# A minibinder for a Coemansia acyl-CoA-binding domain

A phenylalanine at the tip of a helix, amid charged neighbours, is the landmark of this site on Acyl-CoA-binding domain-containing protein 2 from an unclassified Coemansia. The sequence shown may be just one domain of the protein.

Target: MENTELQNQFKTATEQVEEVPKKLTQEEQLKLQDQFETAAKQVQELPKKPTNDEKLKLYGLYKQANSGDVDTEKPGMFEFEKKAKWDAWNNIKGQSKDDAKTKYIALVKELQAKYAE

Starting 74-residue binder: SEELTEEEREEKKEELRQMMDDYMEQQIAEDAAEAAKEGGLGPFWADFAVQFYEENKEEIKRAFDAAIEEALSQ

Folding the sequences together gives this model.
Amino acid sequence: MENTELQNQFKTATEQVEEVPKKLTQEEQLKLQDQFETAAKQVQELPKKPTNDEKLKLYGLYKQANSGDVDTEKPGMFEFEKKAKWDAWNNIKGQSKDDAKTKYIALVKELQAKYAE
Amino acid sequence: SEELTEEEREEKKEELRQMMDDYMEQQIAEDAAEAAKEGGLGPFWADFAVQFYEENKEEIKRAFDAAIEEALSQ
């Protein structure tokens, strides 16, 4: 059961995807989730620290990707950092989880290129 | 009964400031722990919280001091 058999199984699976959309969606979501989790690890390994604005953008997208629209109350007077984080998340209310994951991945790639120097 | 000497007032202010510092430290730790459960972002968010606090510490201190003064005036 060598590479040829695996290639045939792959071709058959892709052909069935044309006829069974739910299998395609689930498989694509698993791949996107893996890429999203990889990007989250990569941002922790940046050679230079992002600015607070860049971190807040990452935070908002991360929360939207995992939880969808902001569903918590606006933080209180002494919750300074939570308010900044909440605002970043609330700013992108309405984006789908998948769009947020895609944008998160793209932002991490952008930051990797910015800080490679 | 509710009036404090200036010395007692300063001691109470410092006590309240320490309580608010402890509160902020706890909030930073809770945010880092929550992020760690969401895919290993803990060090990133812990660093964000520390950096945010340092960059804004004078504004935060002024806000705490104003709130403490208002509370002691009540």
């Amino acid at each position: 059961m060598e590479n040829t058999e695996l290639q045939n199984q792959f071709k058959t699976a892709t052909e069935q995807v044309e006829e069974v959309p739910k299998k395609l969606t689930q498989e694509e979501q698993l791949k996107l989730q893996d890429q999203f989790e990889t990007a989250a690890k990569q941002v922790q390994e940046l050679p230079k620290k992002p600015t607070n604005d860049e971190k807040l953008k990452l935070y908002g997208l991360y929360k939207q990707a995992n939880s969808g629209d902001v569903d918590t109350e606006k933080p209180g007077m002494f919750e300074f950092e939570k308010k900044a984080k909440w605002d970043a998340w609330n700013n992108i209310k309405g984006q789908s989880k998948d769009d947020a994951k895609t944008k998160y991945i793209a932002l991490v790639k952008e930051l990797q290129a910015k800080y490679a120097e | 009964s509710e009036e404090l000497t200036e010395e007692e007032r300063e001691e109470k202010k410092e006590e309240l400031r320490q309580m608010m510092d402890d509160y902020m430290e706890q909030q930073i730790a809770e945010d880092a722990a929550e992020a760690a459960k969401e895919g290993g972002l803990g060090p990133f968010w812990a660093d964000f919280a520390v950096q945010f606090y340092e960059e804004n510490k004078e504004e935060i201190k002024r806000a705490f001091d104003a709130a403490i003064e208002e509370a002691l005036s009540q």

All structures and outcomes here are model predictions, untested by experiment. Each candidate carries substitutions in the binder and is compared with the baseline, the best design up to that point.

## The helix faces and connecting loop

Q: How does p.Ile28Met/p.Trp45Lys/p.Ile60Ala fare?

A: It comes out far behind in the prediction, with no reliable placement on the target. In the baseline, binder Trp45 rests against target Lys55 and Tyr59, Ile60 meets target Phe80, and Ile28 grazes target Glu81. Lost nonpolar surface and a positive charge beside a target lysine are both plausible causes.

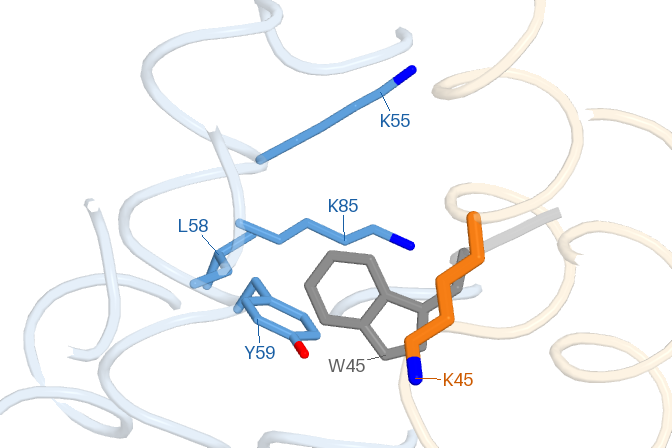
p.Trp45Lys near target Lys55, Tyr59 and Lys85, with the old side chain gray, the new one orange and target residues blue. Only one of the repeated predictions is pictured each time, with dashes for its possible hydrogen bonds; only those that persist from model to model count as bonds in the text.

Q: What follows from p.Leu41Phe/p.Ala49Asp/p.Phe64His?

A: Predicted binding is reduced, and the binder's position is uncertain. Its loop residue Leu41 normally meets target Tyr62, while its Phe64 lies against target Phe78 and Phe80. Histidine may suit those rings less well, and Asp49 could be repelled by target Glu81.

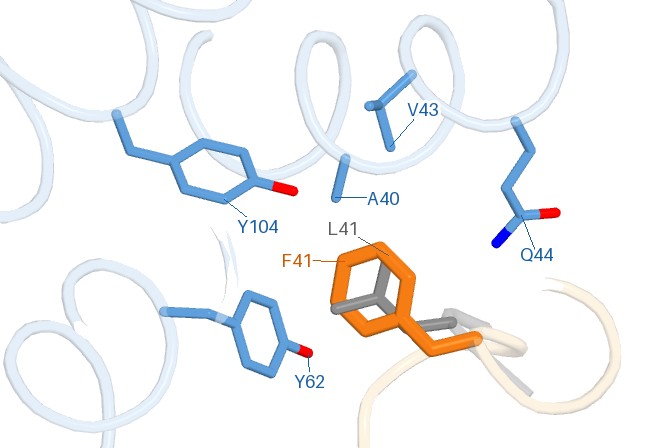
p.Leu41Phe with target Val43, Gln44, Tyr62 and Tyr104.

Q: What is the effect of p.Gln27Arg/p.Phe48Gln?

A: The pair is predicted to be strongly deleterious, and no dependable complex emerges. Binder Phe48 covers target Asn52, Lys55, Leu56 and Lys85, which glutamine probably cannot do as well. Arg27 also puts a positive charge where glutamine hydrogen-bonded to target Lys82.

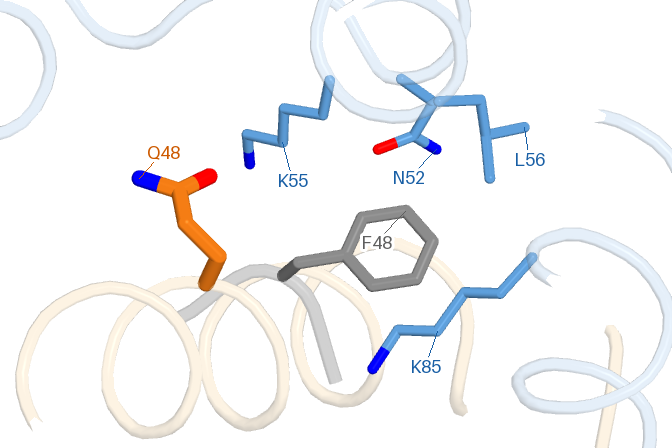
p.Phe48Gln with target Asn52, Lys55, Leu56 and Lys85.

Q: How does p.Phe44Leu/p.Trp45Gln compare?

A: It comes out ahead in the prediction and becomes the baseline. Binder Phe44 touched target Val43, Pro50, Lys55 and Leu58, whereas leucine keeps only Lys55. Gln45 has no lasting contact. These losses do not explain the gain, though smaller side chains might let the binder settle more comfortably.

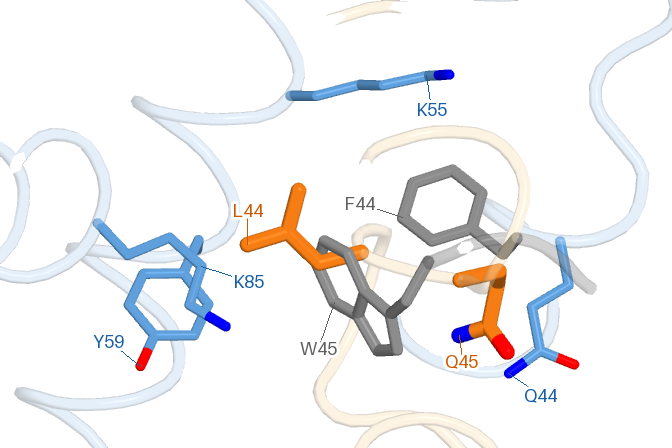
p.Phe44Leu/p.Trp45Gln with target Gln44, Lys55, Tyr59 and Lys85, the old binder overlaid on the new pose.

## The aromatic patch and polar rim

Q: What happens with p.Pro43Lys/p.Tyr53Ala/p.Phe64Glu?

A: Predicted binding is reduced. Binder Lys43 only brushes target Gln44, and Ala53 loses a marginal contact with target Glu81. Glu64 hardly reaches target Phe78, whereas phenylalanine covered both it and Phe80. A carboxylate is probably a poor partner for these rings.

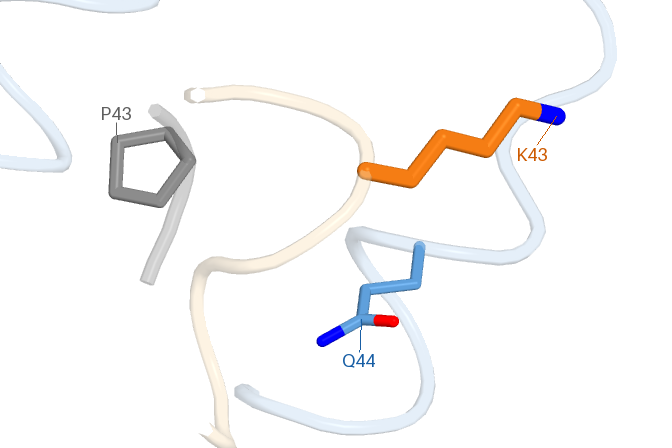
p.Pro43Lys beside target Gln44, the old binder overlaid on the new pose.

Q: Where does p.Asp31Asn/p.Gln51Ser/p.Ala63Glu land?

A: It lands far ahead in the prediction and is carried forward. Binder Asp31 sat close to the like-charged target Glu81, and asparagine replaces that likely repulsion with a hydrogen bond. Ser51 hydrogen-bonds to target Asn52, including through backbone, while Glu63 maintains contact with target Phe80. Binder Gln45 also gains hydrogen bonds to target Glu81 and Lys85. No single substitution can be given the credit.

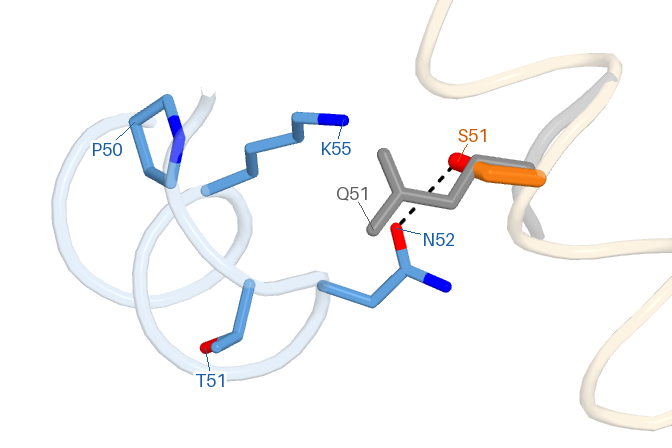
p.Gln51Ser with target Pro50, Thr51, Asn52 and Lys55.

Q: What does p.Leu41Met/p.Pro43Lys do?

A: Predicted binding is essentially unchanged, so the baseline stays. Binder Leu41 lay against target Lys55 and Tyr59, while flexible methionine reaches Leu58, Tyr59, Tyr62 and Tyr104. Binder Lys43 forms a backbone hydrogen bond with target Gln44. Binder Gln45, however, loses its bond to target Glu81, possibly offsetting these gains.

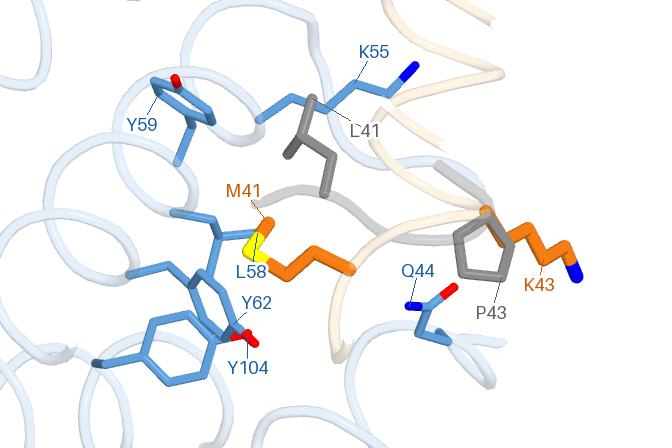
p.Leu41Met/p.Pro43Lys with target Gln44, Leu58, Tyr59, Tyr62 and Tyr104.

Q: How does p.Glu14Ala/p.Met20Phe/p.Ala49Pro perform?

A: It is predicted to be neutral and is not kept. Binder positions 14 and 20 make no lasting target contact before or after. Pro49 sits more firmly against target Glu81 than alanine did, but binder Gln45 loses its hydrogen bonds to target Glu81 and Lys85.

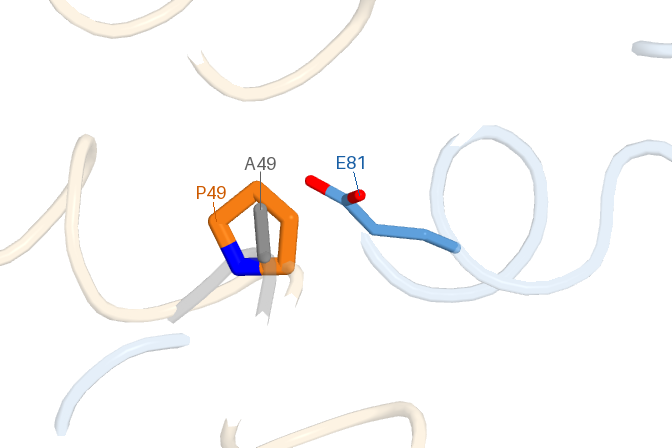
p.Ala49Pro beside target Glu81.

Q: What comes of p.Glu34Leu/p.Asp47Ser/p.Ala67Leu?

A: Predicted binding is sharply reduced. Binder Leu34 gives up a salt bridge to target Lys85. Ser47 still hydrogen-bonds to target Lys55 but cannot reproduce aspartate's salt bridges to Lys49 and Lys55. Leu67 touches target Phe78 as alanine did, yet binder Tyr23 loses its hydrogen bond to that residue's backbone. Either lost charge pairing or crowding could contribute.

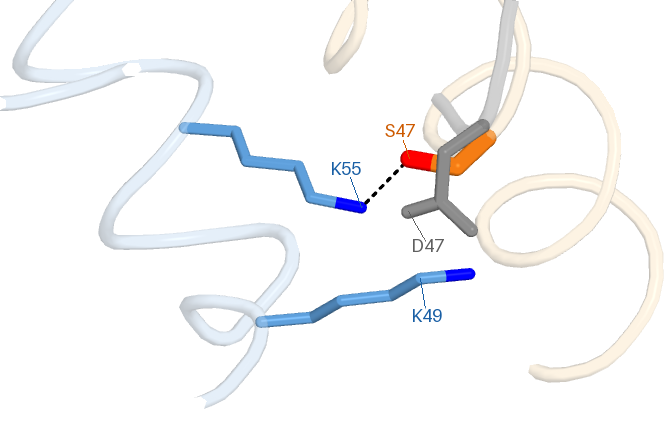
p.Asp47Ser with target Lys49 and Lys55.

## The tyrosine pocket and its edges

Q: What is the outcome of p.Leu41Met/p.Pro43Lys/p.Gln45Met?

A: Predicted binding is improved, making this the baseline. Binder Met41 again reaches target Leu58, Tyr59, Tyr62 and Tyr104, and Lys43 skims target Gln44. Met45 trades glutamine's hydrogen bonds for packing against target Tyr59 and Lys85. Because the other two substitutions were neutral as a pair, Met45 makes the difference in this setting, perhaps by fitting between the ring and the lysine's hydrocarbon stem.

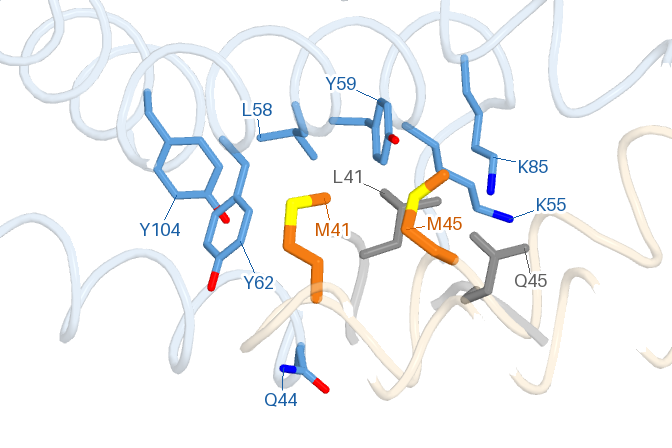
p.Leu41Met/p.Gln45Met with target Leu58, Tyr59, Tyr62, Lys85 and Tyr104.

Q: How does p.Gly42Ala/p.Asp47Glu turn out?

A: It comes out behind in the prediction. Binder Glu47 forms a salt bridge with target Lys49, which aspartate now only grazes, and Ala42 loses a faint contact with target Gln44. Farther away, binder Tyr23 and Met24 let go of target Phe78 and Phe80, which may outweigh the new charge pair.

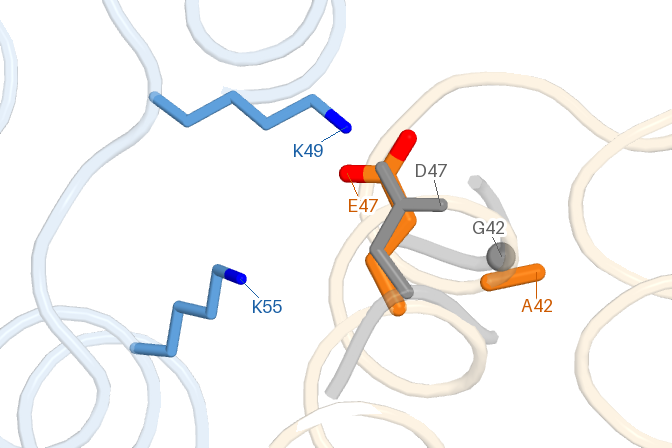
p.Gly42Ala/p.Asp47Glu with target Lys49 and Lys55.

Q: What does the model make of p.Gly39Glu/p.Phe48Pro?

A: It falls far behind in the prediction, without a trustworthy binding mode. Proline removes binder Phe48's broad contact with target Asn52, Lys55, Leu56, Glu81 and Lys85, and may distort the second helix. Replacing binder Gly39, near target Tyr62, could also strain the loop.

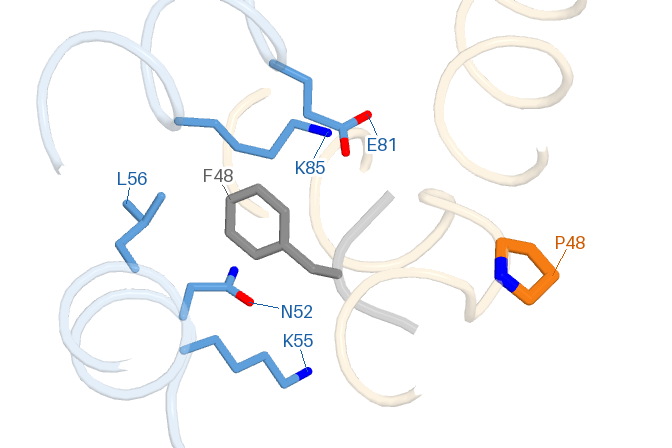
p.Phe48Pro overlaid on the earlier pose, with target Asn52, Lys55, Leu56, Glu81 and Lys85.

Q: How does p.Met41Leu/p.Lys43Gly/p.Ser51Gln fare?

A: It is predicted to be deleterious. Binder Leu41 reaches the same pocket residues as methionine, and Gly43, like lysine, only brushes target Gln44. Gln51 keeps the backbone hydrogen bond with target Asn52 and the bond to Lys55, but loses serine's additional bond to Asn52. That loss may matter, as may glycine's weak preference for helices.

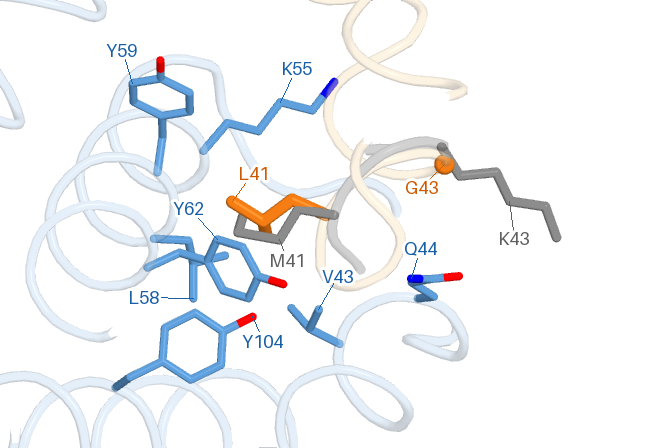
p.Met41Leu/p.Lys43Gly with target Gln44, Leu58, Tyr59, Tyr62 and Tyr104.

Q: What results from p.Asn31Asp/p.Met45Trp/p.Ser51Gln?

A: Predicted binding is greatly reduced. Binder Asp31 again brings negative charge close to target Glu81, and Gln51 again drops a hydrogen bond to target Asn52. Trp45 adds contact with target Lys55 while keeping Tyr59 and Lys85. However, binder Tyr23 loses its bond to the target Phe78 backbone and Met24 leaves target Phe80, suggesting a less favorable seating.

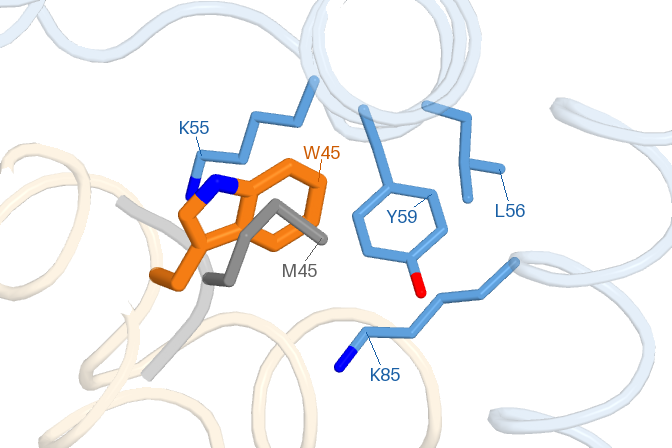
p.Met45Trp with target Lys55, Leu56, Tyr59 and Lys85.

## The centre of the second helix

Q: What is the effect of p.Phe48His/p.Ala49Ile/p.Phe52Asp?

A: It is predicted to be strongly deleterious, and the model cannot place the binder with confidence. Both central phenylalanines are gone, including binder Phe52, which rested on target Phe80, Glu81 and Ala84. Asp52 would put an acid beside target Glu81, and Ile49 adds bulk nearby.

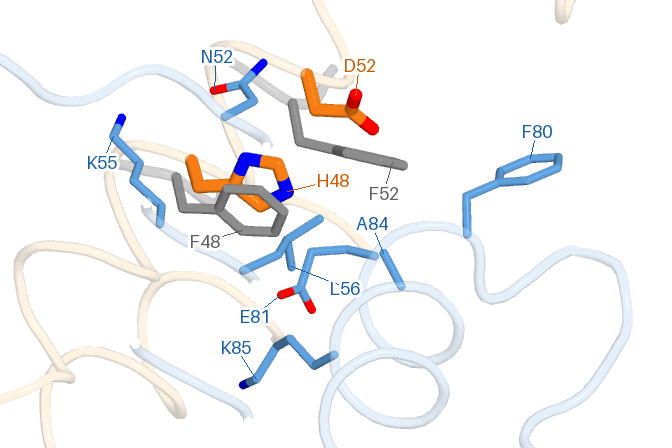
p.Phe48His/p.Phe52Asp with target Asn52, Lys55, Leu56, Phe80, Glu81, Ala84 and Lys85.

Q: How does p.Glu34Ile/p.Phe48Tyr/p.Ile60Ala compare?

A: It comes out far behind in the prediction. Binder Tyr48 touches the same target residues as phenylalanine, but Ala60 no longer reaches target Phe80, and Ile34 loses a slight contact with target Lys82. The binder shifts, and its Tyr23 and Met24 detach from target Phe78 and Phe80. Lost packing there may matter as much as the added hydroxyl.

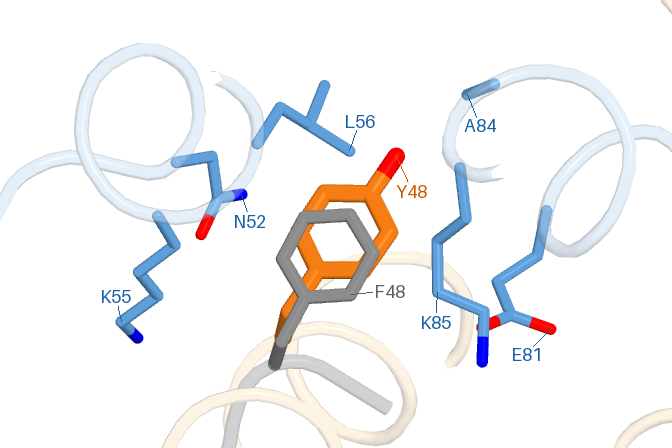
p.Phe48Tyr with target Asn52, Lys55, Leu56, Glu81, Ala84 and Lys85.

## The whole interface

The best design is the p.Leu41Met/p.Pro43Lys/p.Gln45Met candidate, far ahead of the start in the prediction and with a confidently modelled interface. Relative to the start, it carries p.Asp31Asn/p.Leu41Met/p.Pro43Lys/p.Phe44Leu/p.Trp45Met/p.Gln51Ser/p.Ala63Glu.

Its sequence: SEELTEEEREEKKEELRQMMDDYMEQQIAENAAEAAKEGGMGKLMADFAVSFYEENKEEIKREFDAAIEEALSQ

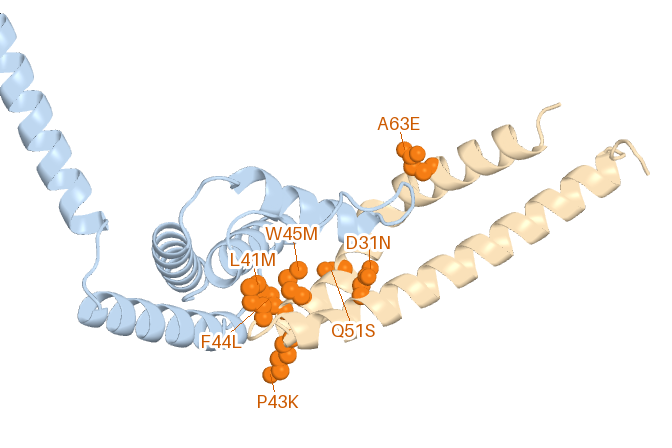
The final complex, with the target pale blue, the binder pale orange and side chains that differ from the start as orange spheres.

The predictions favor nonpolar cover for target Phe78 and Phe80, supplied by binder Tyr23, Met24, Phe52, Ile60, Phe64 and Ala67, with Tyr23 also hydrogen-bonding to the target backbone. They favor keeping phenylalanine at binder position 48: every candidate replacing it falls far behind, though each carries other substitutions too.

Around target Tyr59 and Lys55, they favor aliphatic side chains of moderate size: binder Met41, Leu44 and, with the most direct support, Met45. At the rim they favor neutral hydrogen-bonding groups, with binder Asn31 facing target Glu81 and Ser51 facing target Asn52.

The features to avoid, judging from combined substitutions, are acids close to target Glu81, polar or much smaller replacements against the target's phenylalanines, and large aromatic rings at binder positions 44 and 45. An added local contact is not enough to improve predicted binding in candidates whose first helix loses its hold on target Phe78 and Phe80.